Nanobody edits against a DRBM domain-containing protein from Weeksellaceae

Target sequence: MVADIEQLKQTIQAKGFRVEHYESPMQFNIIVQTKTGDHCFGEIFTGCNVNERIIIKNRACEKLKELIKQN

Starting nanobody, numbered sequentially along the chain: QVQLQESGGGLVQAGGSLRLSCAASRSLSSAKSTNWYRQPPGMQRELVATISRDGRTIYADSVKGRFTISRDRARNTVYLQMNSLKPEDTGVYYCNALYPSSYPYGYYVYWGQGTQVTVSS

Predicted complex (target, then binder):
């Protein structure tokens, strides 16, 4: 599944949360500032190949969708 | 609530060294990772170094061979040893730590307040 990160970020921001997006060769992480604290979705790439990075990004997007449903 | 406090920043000449510390109020042994970021003037924060729970380390290409992240479990502190400093290393250095969370299956992130590093030519 190819995640639409920018659409998810826009949806989260529309709900009043602040979002930081960290993406580089070292990491893919989305940090969402909520009333219960700052939550990080993603991974720092320790020994990850290209396919594992895609899986990490897709998993992070699925968890962000769960955050949206619960808020 | 976890508090992280950076220390050890300052003004240093190019070629010099500094050692940053990040002391945590919650055990870093339970953290998934403890990380150093830096924010150069006018830029967004960038990841510099990480140490995972199992002790694996990763560095940004720009600091490999010059910076070393390490952990002292007894002191509950993570360090960043910075050698052969360059003016482009100038910025505010932040530590953070990621702790397990059930909400919604992500990690809690706690940031320190930052420590200034200025490298003069």
């Amino acid at each position: 599944m190819v995640a639409d990160i920018e659409q998810l970020k826009q949806t989260i921001q529309a709900k009043g949360f602040r979002v930081e997006h960290y993406e580089s060769p070292m990491q893919f992480n989305i940090i969402v500032q909520t009333k219960t604290g700052d939550h990080c979705f993603g991974e720092i790439f320790t020994g990850c190949n290209v396919n594992e990075r895609i899986i990490i990004k897709n998993r992070a997007c699925e968890k962000l969708k769960e955050l949206i449903k619960q808020n | 609530q976890v508090q992280l406090q950076e220390s050890g920043g300052g003004l240093v000449q190019a070629g010099g060294s500094l050692r940053l510390s990040c002391a945590a109020s919650r055990s870093l042994s339970s953290a998934k990772s403890t990380n150093w970021y830096r924010q150069p003037p006018g830029m967004q924060r960038e990841l510099v170094a990480t140490i995972s729970r199992d002790g694996r380390t990763i560095y940004a290409d720009s600091v490999k061979g010059r910076f070393t992240i390490s952990r002292d479990r007894a002191r509950n502190t993570v360090y960043l040893q910075m050698n052969s400093l360059k003016p482009e290393d100038t910025g505010v250095y932040y530590c953070n730590a990621l702790y397990p969370s059930s909400y919604p299956y992500g990690y809690y992130v706690y940031w320190g307040q930052g420590t200034q590093v200025t490298v003069s030519s």

All structures and binding effects here are computed estimates, and only experiments could confirm them.

1. What does P104T do in the binder's CDR3 loop? It scores about level with the starting design, which remains the baseline. Proline rests against target E66, while threonine only grazes target K63, and binder R45 loses its hydrogen bond to target Y22. Neither lost contact appears decisive.

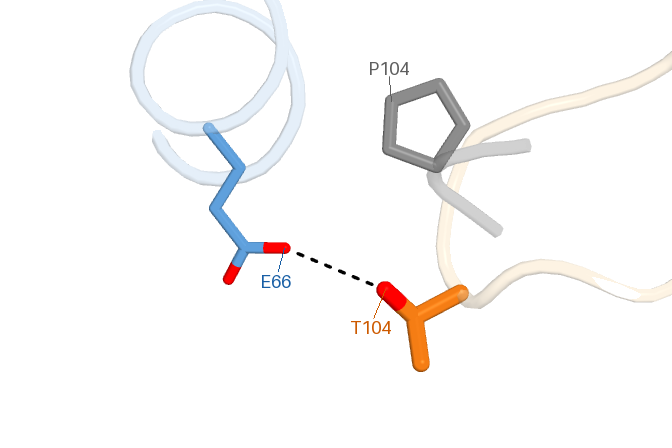
P104T near target E66, with the old side chain gray, the new one orange and target residues blue. In every panel, a dashed line is a polar contact in that particular model; the text counts only contacts that most of the models share.

2. How does K32Y, in CDR1, fare? This mutant is far inferior by the score, so K32 stays. Lysine forms a salt bridge with target E43, which a neutral tyrosine cannot reproduce. The mutant yields no reliable model of the complex, so blaming the lost charge pair is an inference.

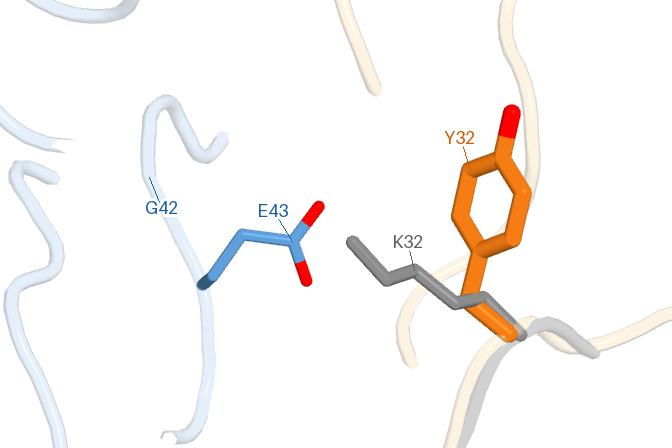
K32Y overlaid on the baseline pose, beside target G42 and E43.

3. What follows from Y105H in CDR3? The edit is expected to hurt and is dropped. Tyrosine lies against target K63, whereas the smaller, more polar histidine just brushes target C40 and F41. Binder Y103 gains a hydrogen bond to target Q70, but binder W111 loses contact with target I31. The lost packing may outweigh the new bond.

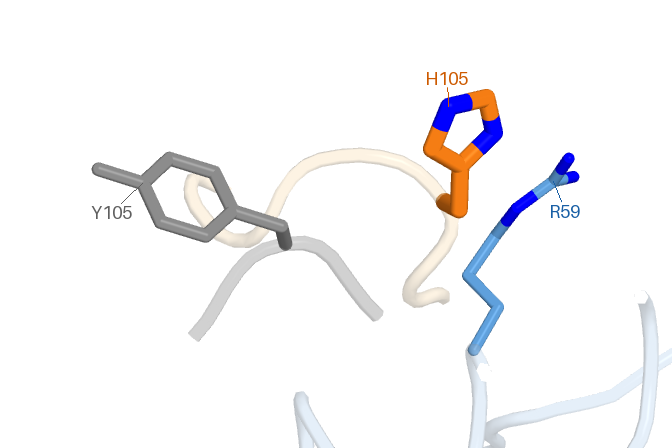
Y105H, shown with target R59.

4. How does Y108L, also in CDR3, compare? It is superior by the score and becomes the baseline. Tyrosine sits against target H39, while leucine makes only glancing contact with target D38 and H39. These contacts do not explain the gain, though a smaller side chain might let the loop settle more easily.

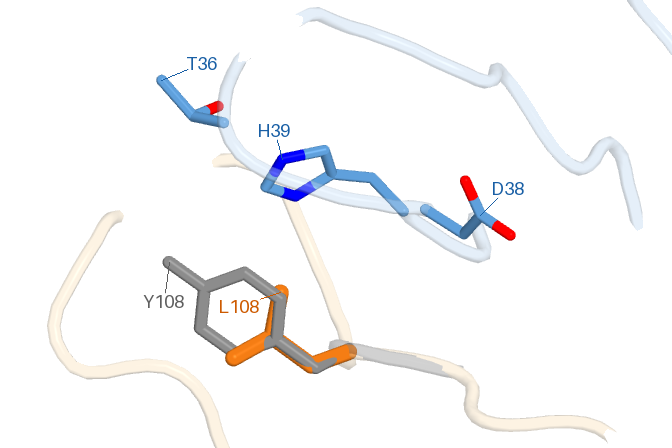
Y108L beside target T36, D38 and H39.

5. With L108 in place, what is the effect of Y105F? The score hardly moves, and Y105 stays. In this baseline, tyrosine contacts target F41 and Q70 and hydrogen-bonds to the latter. Phenylalanine, lacking the hydroxyl, instead meets target K63 through packing and a backbone hydrogen bond. One set of contacts seems to compensate for the other.

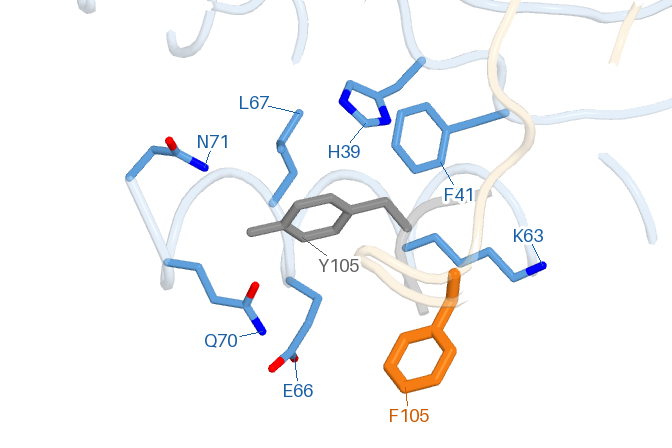
Y105F among target residues including F41, K63 and Q70.

6. What happens with L108W in CDR3? The mutant is inferior by the score, and leucine is kept. Tryptophan spreads over target T36, G37 and H39, where leucine only skims D38 and H39. More contact need not be more favorable: since tyrosine also trails leucine, a bulky aromatic ring may suit this site poorly.

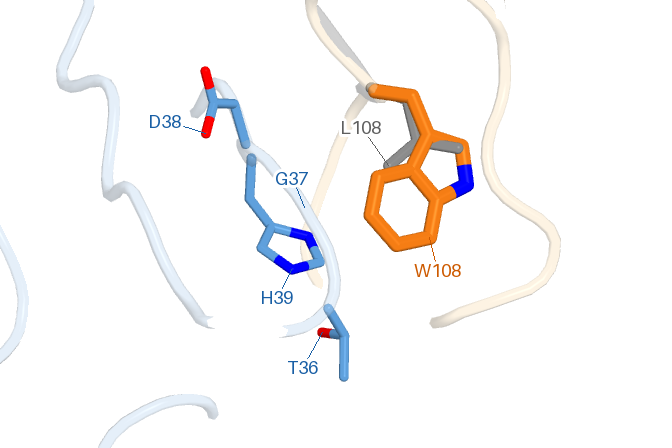
L108W with target T36, G37, D38 and H39.

7. Does N35I in CDR1 alter predicted binding? It is expected to hurt greatly and is discarded. Asparagine scarcely reaches target I44, and the mutant cannot be placed on the target with confidence. So faint a contact does not explain the loss; perhaps the polar amide supports the binder's own loop geometry.

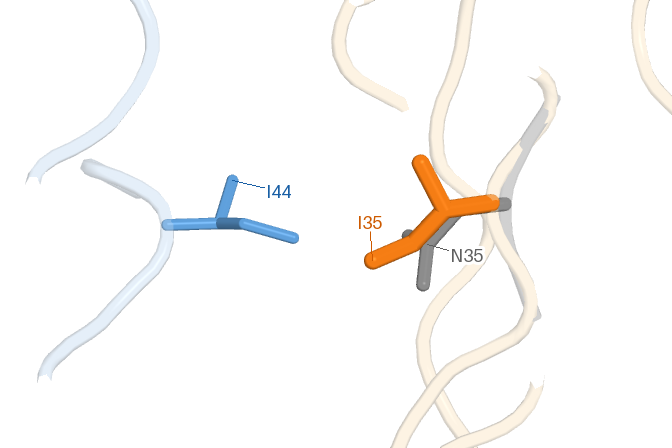
N35I overlaid on the baseline pose, near target I44.

8. Where does the CDR3 edit L108I rank? It roughly ties with the baseline, which keeps L108. Isoleucine leans on target H39 more fully than leucine does, and binder Q44 gains contact with target Y22. The tie between these isomers fits a preference for a medium-sized aliphatic side chain.

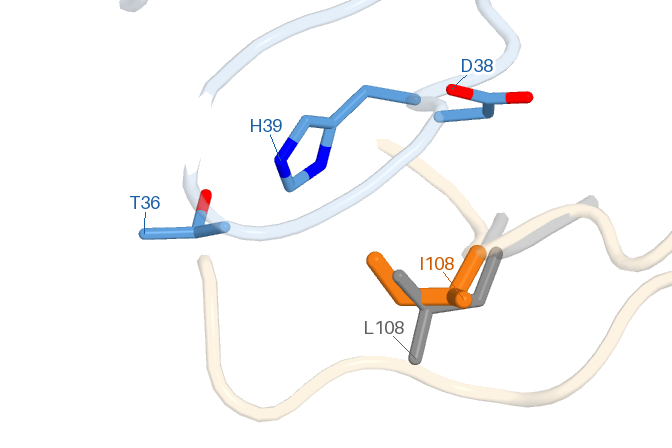
L108I next to target T36, D38 and H39.

9. What comes of Y59R in CDR2? The edit is expected to make little difference and is not adopted. Tyrosine and arginine each just graze target M26. The position probably lies too near the rim of the interface for the swap from ring to positive charge to matter.

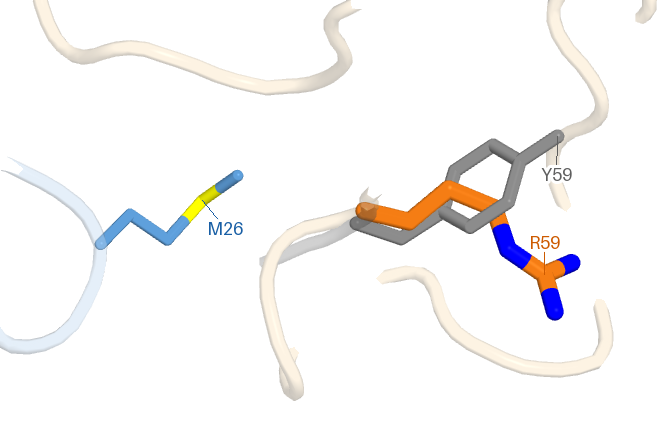
Y59R near target M26.

10. How does G106Y in CDR3 turn out? It is expected to help, and joins L108 in the baseline. Glycine only brushes target C40 and F41. Tyrosine hydrogen-bonds to target H39 and nestles against H39, F41, K63 and L67, apparently filling space between strand and helix. Nearby, binder Y103 gains contact with target K63, while binder Y105 gains a backbone-to-backbone hydrogen bond with target G42 and contact with target I56. Both the ring and these neighboring changes may contribute.

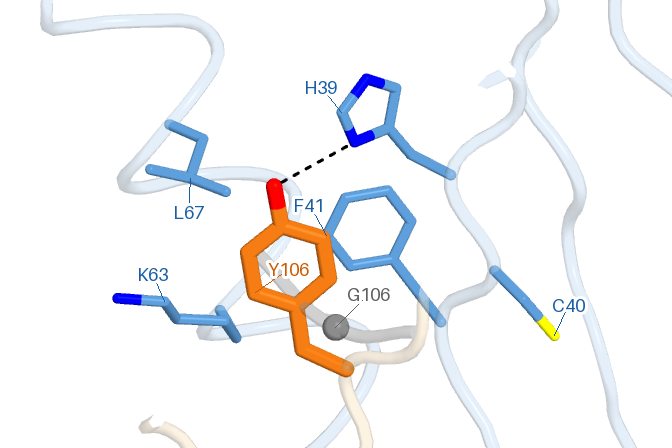
G106Y with target H39, C40, F41, K63 and L67.

11. What does Y105L do now that its neighbor is Y106? By the score, very little, so tyrosine remains. Leucine keeps the backbone bond to target G42 and the contacts with target helix residues I56, R59 and A60. It gives up contact with target E43, and binder Y107 loses its hydrogen bond to that residue. An aliphatic side chain seems sufficient against this helix.

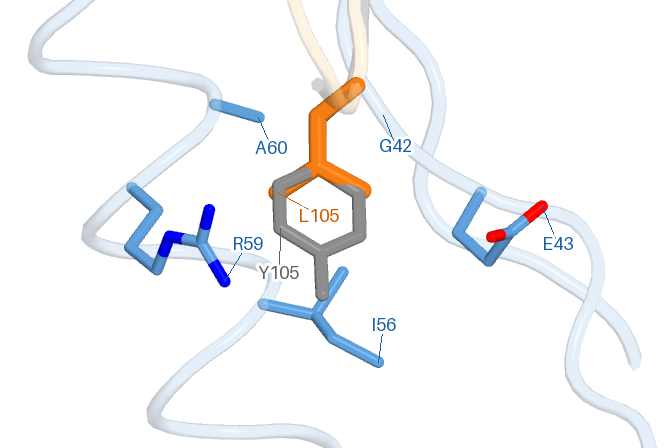
Y105L with target G42, E43, I56, R59 and A60.

12. What is the result of N35L in CDR1? The mutant is far inferior by the score, and N35 stays. Asparagine's light touch on target I44 again offers little explanation, and no trustworthy bound model emerges for leucine. With both leucine and isoleucine faring badly, lost polarity is a likelier cause than a particular branching pattern.

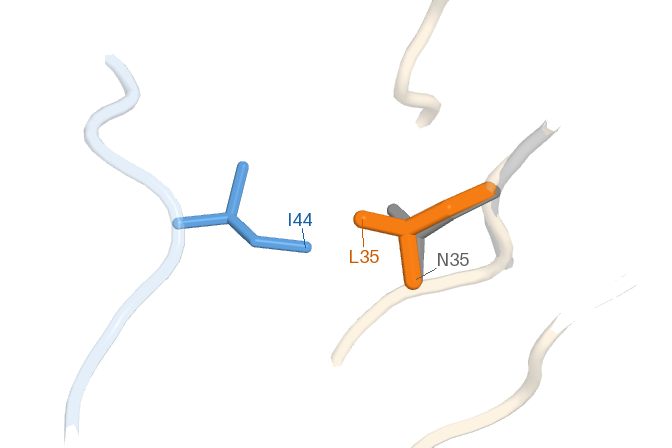
N35L overlaid on the baseline pose, beside target I44.

13. How does the design respond to R56N in CDR2? Predicted binding is essentially unchanged, and the baseline stands. Arginine lies against target T46, while the shorter, neutral asparagine finds no consistent partner on the target. That loop contact appears to contribute little.

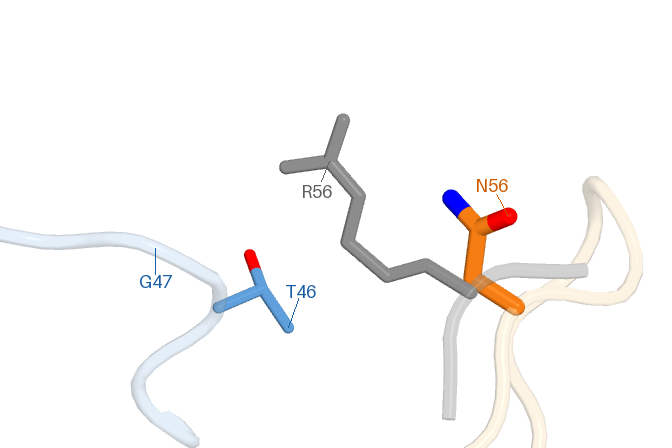
R56N near target T46 and G47.

14. What about Y105V in CDR3? It is neither clearly superior nor inferior by the score, and is not carried forward. Valine retains the backbone bond to target G42 and sits against G42, R59 and A60, without tyrosine's contacts to target E43 and I56. Binder Y107 picks up packing against E43. In this baseline, the backbone pairing may matter more than side-chain size.

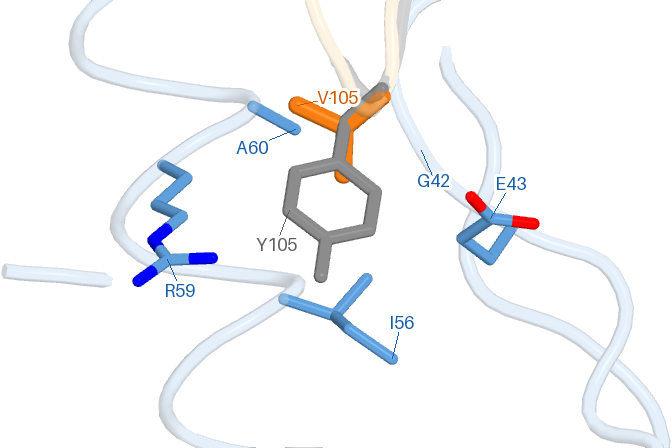
Y105V among target G42, E43, I56, R59 and A60.

15. How does Y103F in CDR3 affect the ranking? The mutant comes out about even, so Y103 is retained. Either ring rests against target K63, which suggests that the tyrosine hydroxyl adds little here.

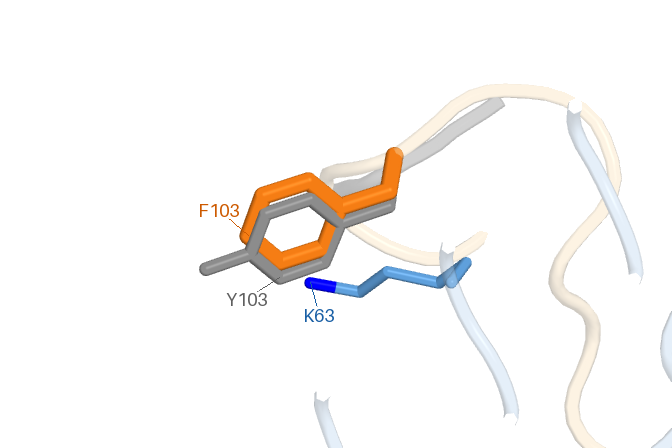
Y103F beside target K63.

16. What does T50V in CDR2 change? It is expected neither to help nor to hurt appreciably, and T50 stays. Valine has nearly the shape of threonine and preserves its contact with target I44, although binder L47 loses its own contact there. Shape seems to count for more than the hydroxyl.

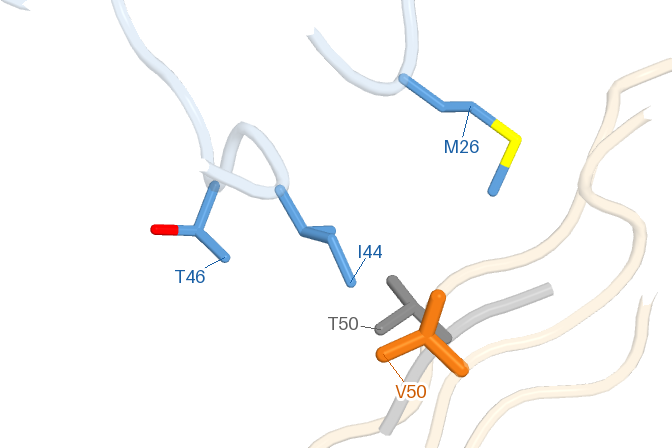
T50V with target M26, I44 and T46.

The best design overall is G106Y/Y108L, which is far superior to the start by the score and has a confidently predicted interface.

Its sequence: QVQLQESGGGLVQAGGSLRLSCAASRSLSSAKSTNWYRQPPGMQRELVATISRDGRTIYADSVKGRFTISRDRARNTVYLQMNSLKPEDTGVYYCNALYPSSYPYYYLVYWGQGTQVTVSS

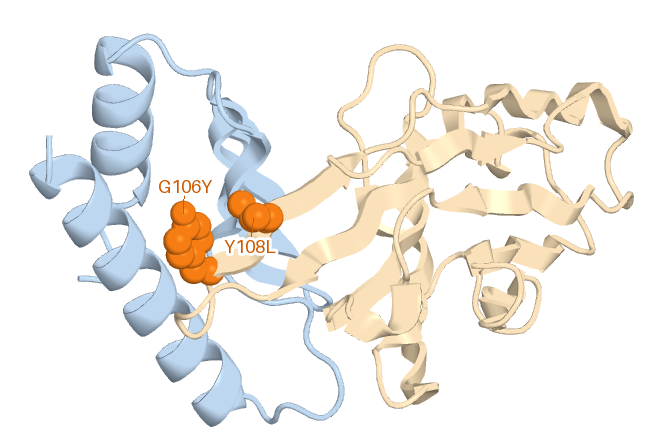
The whole final complex, with the target pale blue, the binder pale orange and the side chains of Y106 and L108 as orange spheres.

For this target, the predictions favor a CDR3 that pairs backbone to backbone with an exposed strand and the adjoining loop: binder Y105, Y107 and V109 bond to target G42, C40 and D38, respectively. They favor tyrosine at binder position 106, reaching from target H39 and F41 to the helix at K63 and L67, and leucine or isoleucine at binder position 108. With Y106 present, position 105 accepts tyrosine, leucine or valine.

Outside CDR3, the modelled interface pairs positive binder residues K32 and R45 with target E43 and E20. Binder Y37, L47, I58 and W111 add aromatic and aliphatic packing across target Y22, M26, Q27, I31, I44 and T46, though these four positions and R45 are untested by edits. The substitutions tried at binder positions 50, 56, 59, 103 and 104 make little difference.

The predictions argue most strongly against trading binder K32 for tyrosine or the polar N35 for leucine or isoleucine. They also disfavor large aromatic rings at 108 and, at least in the starting design, histidine at 105.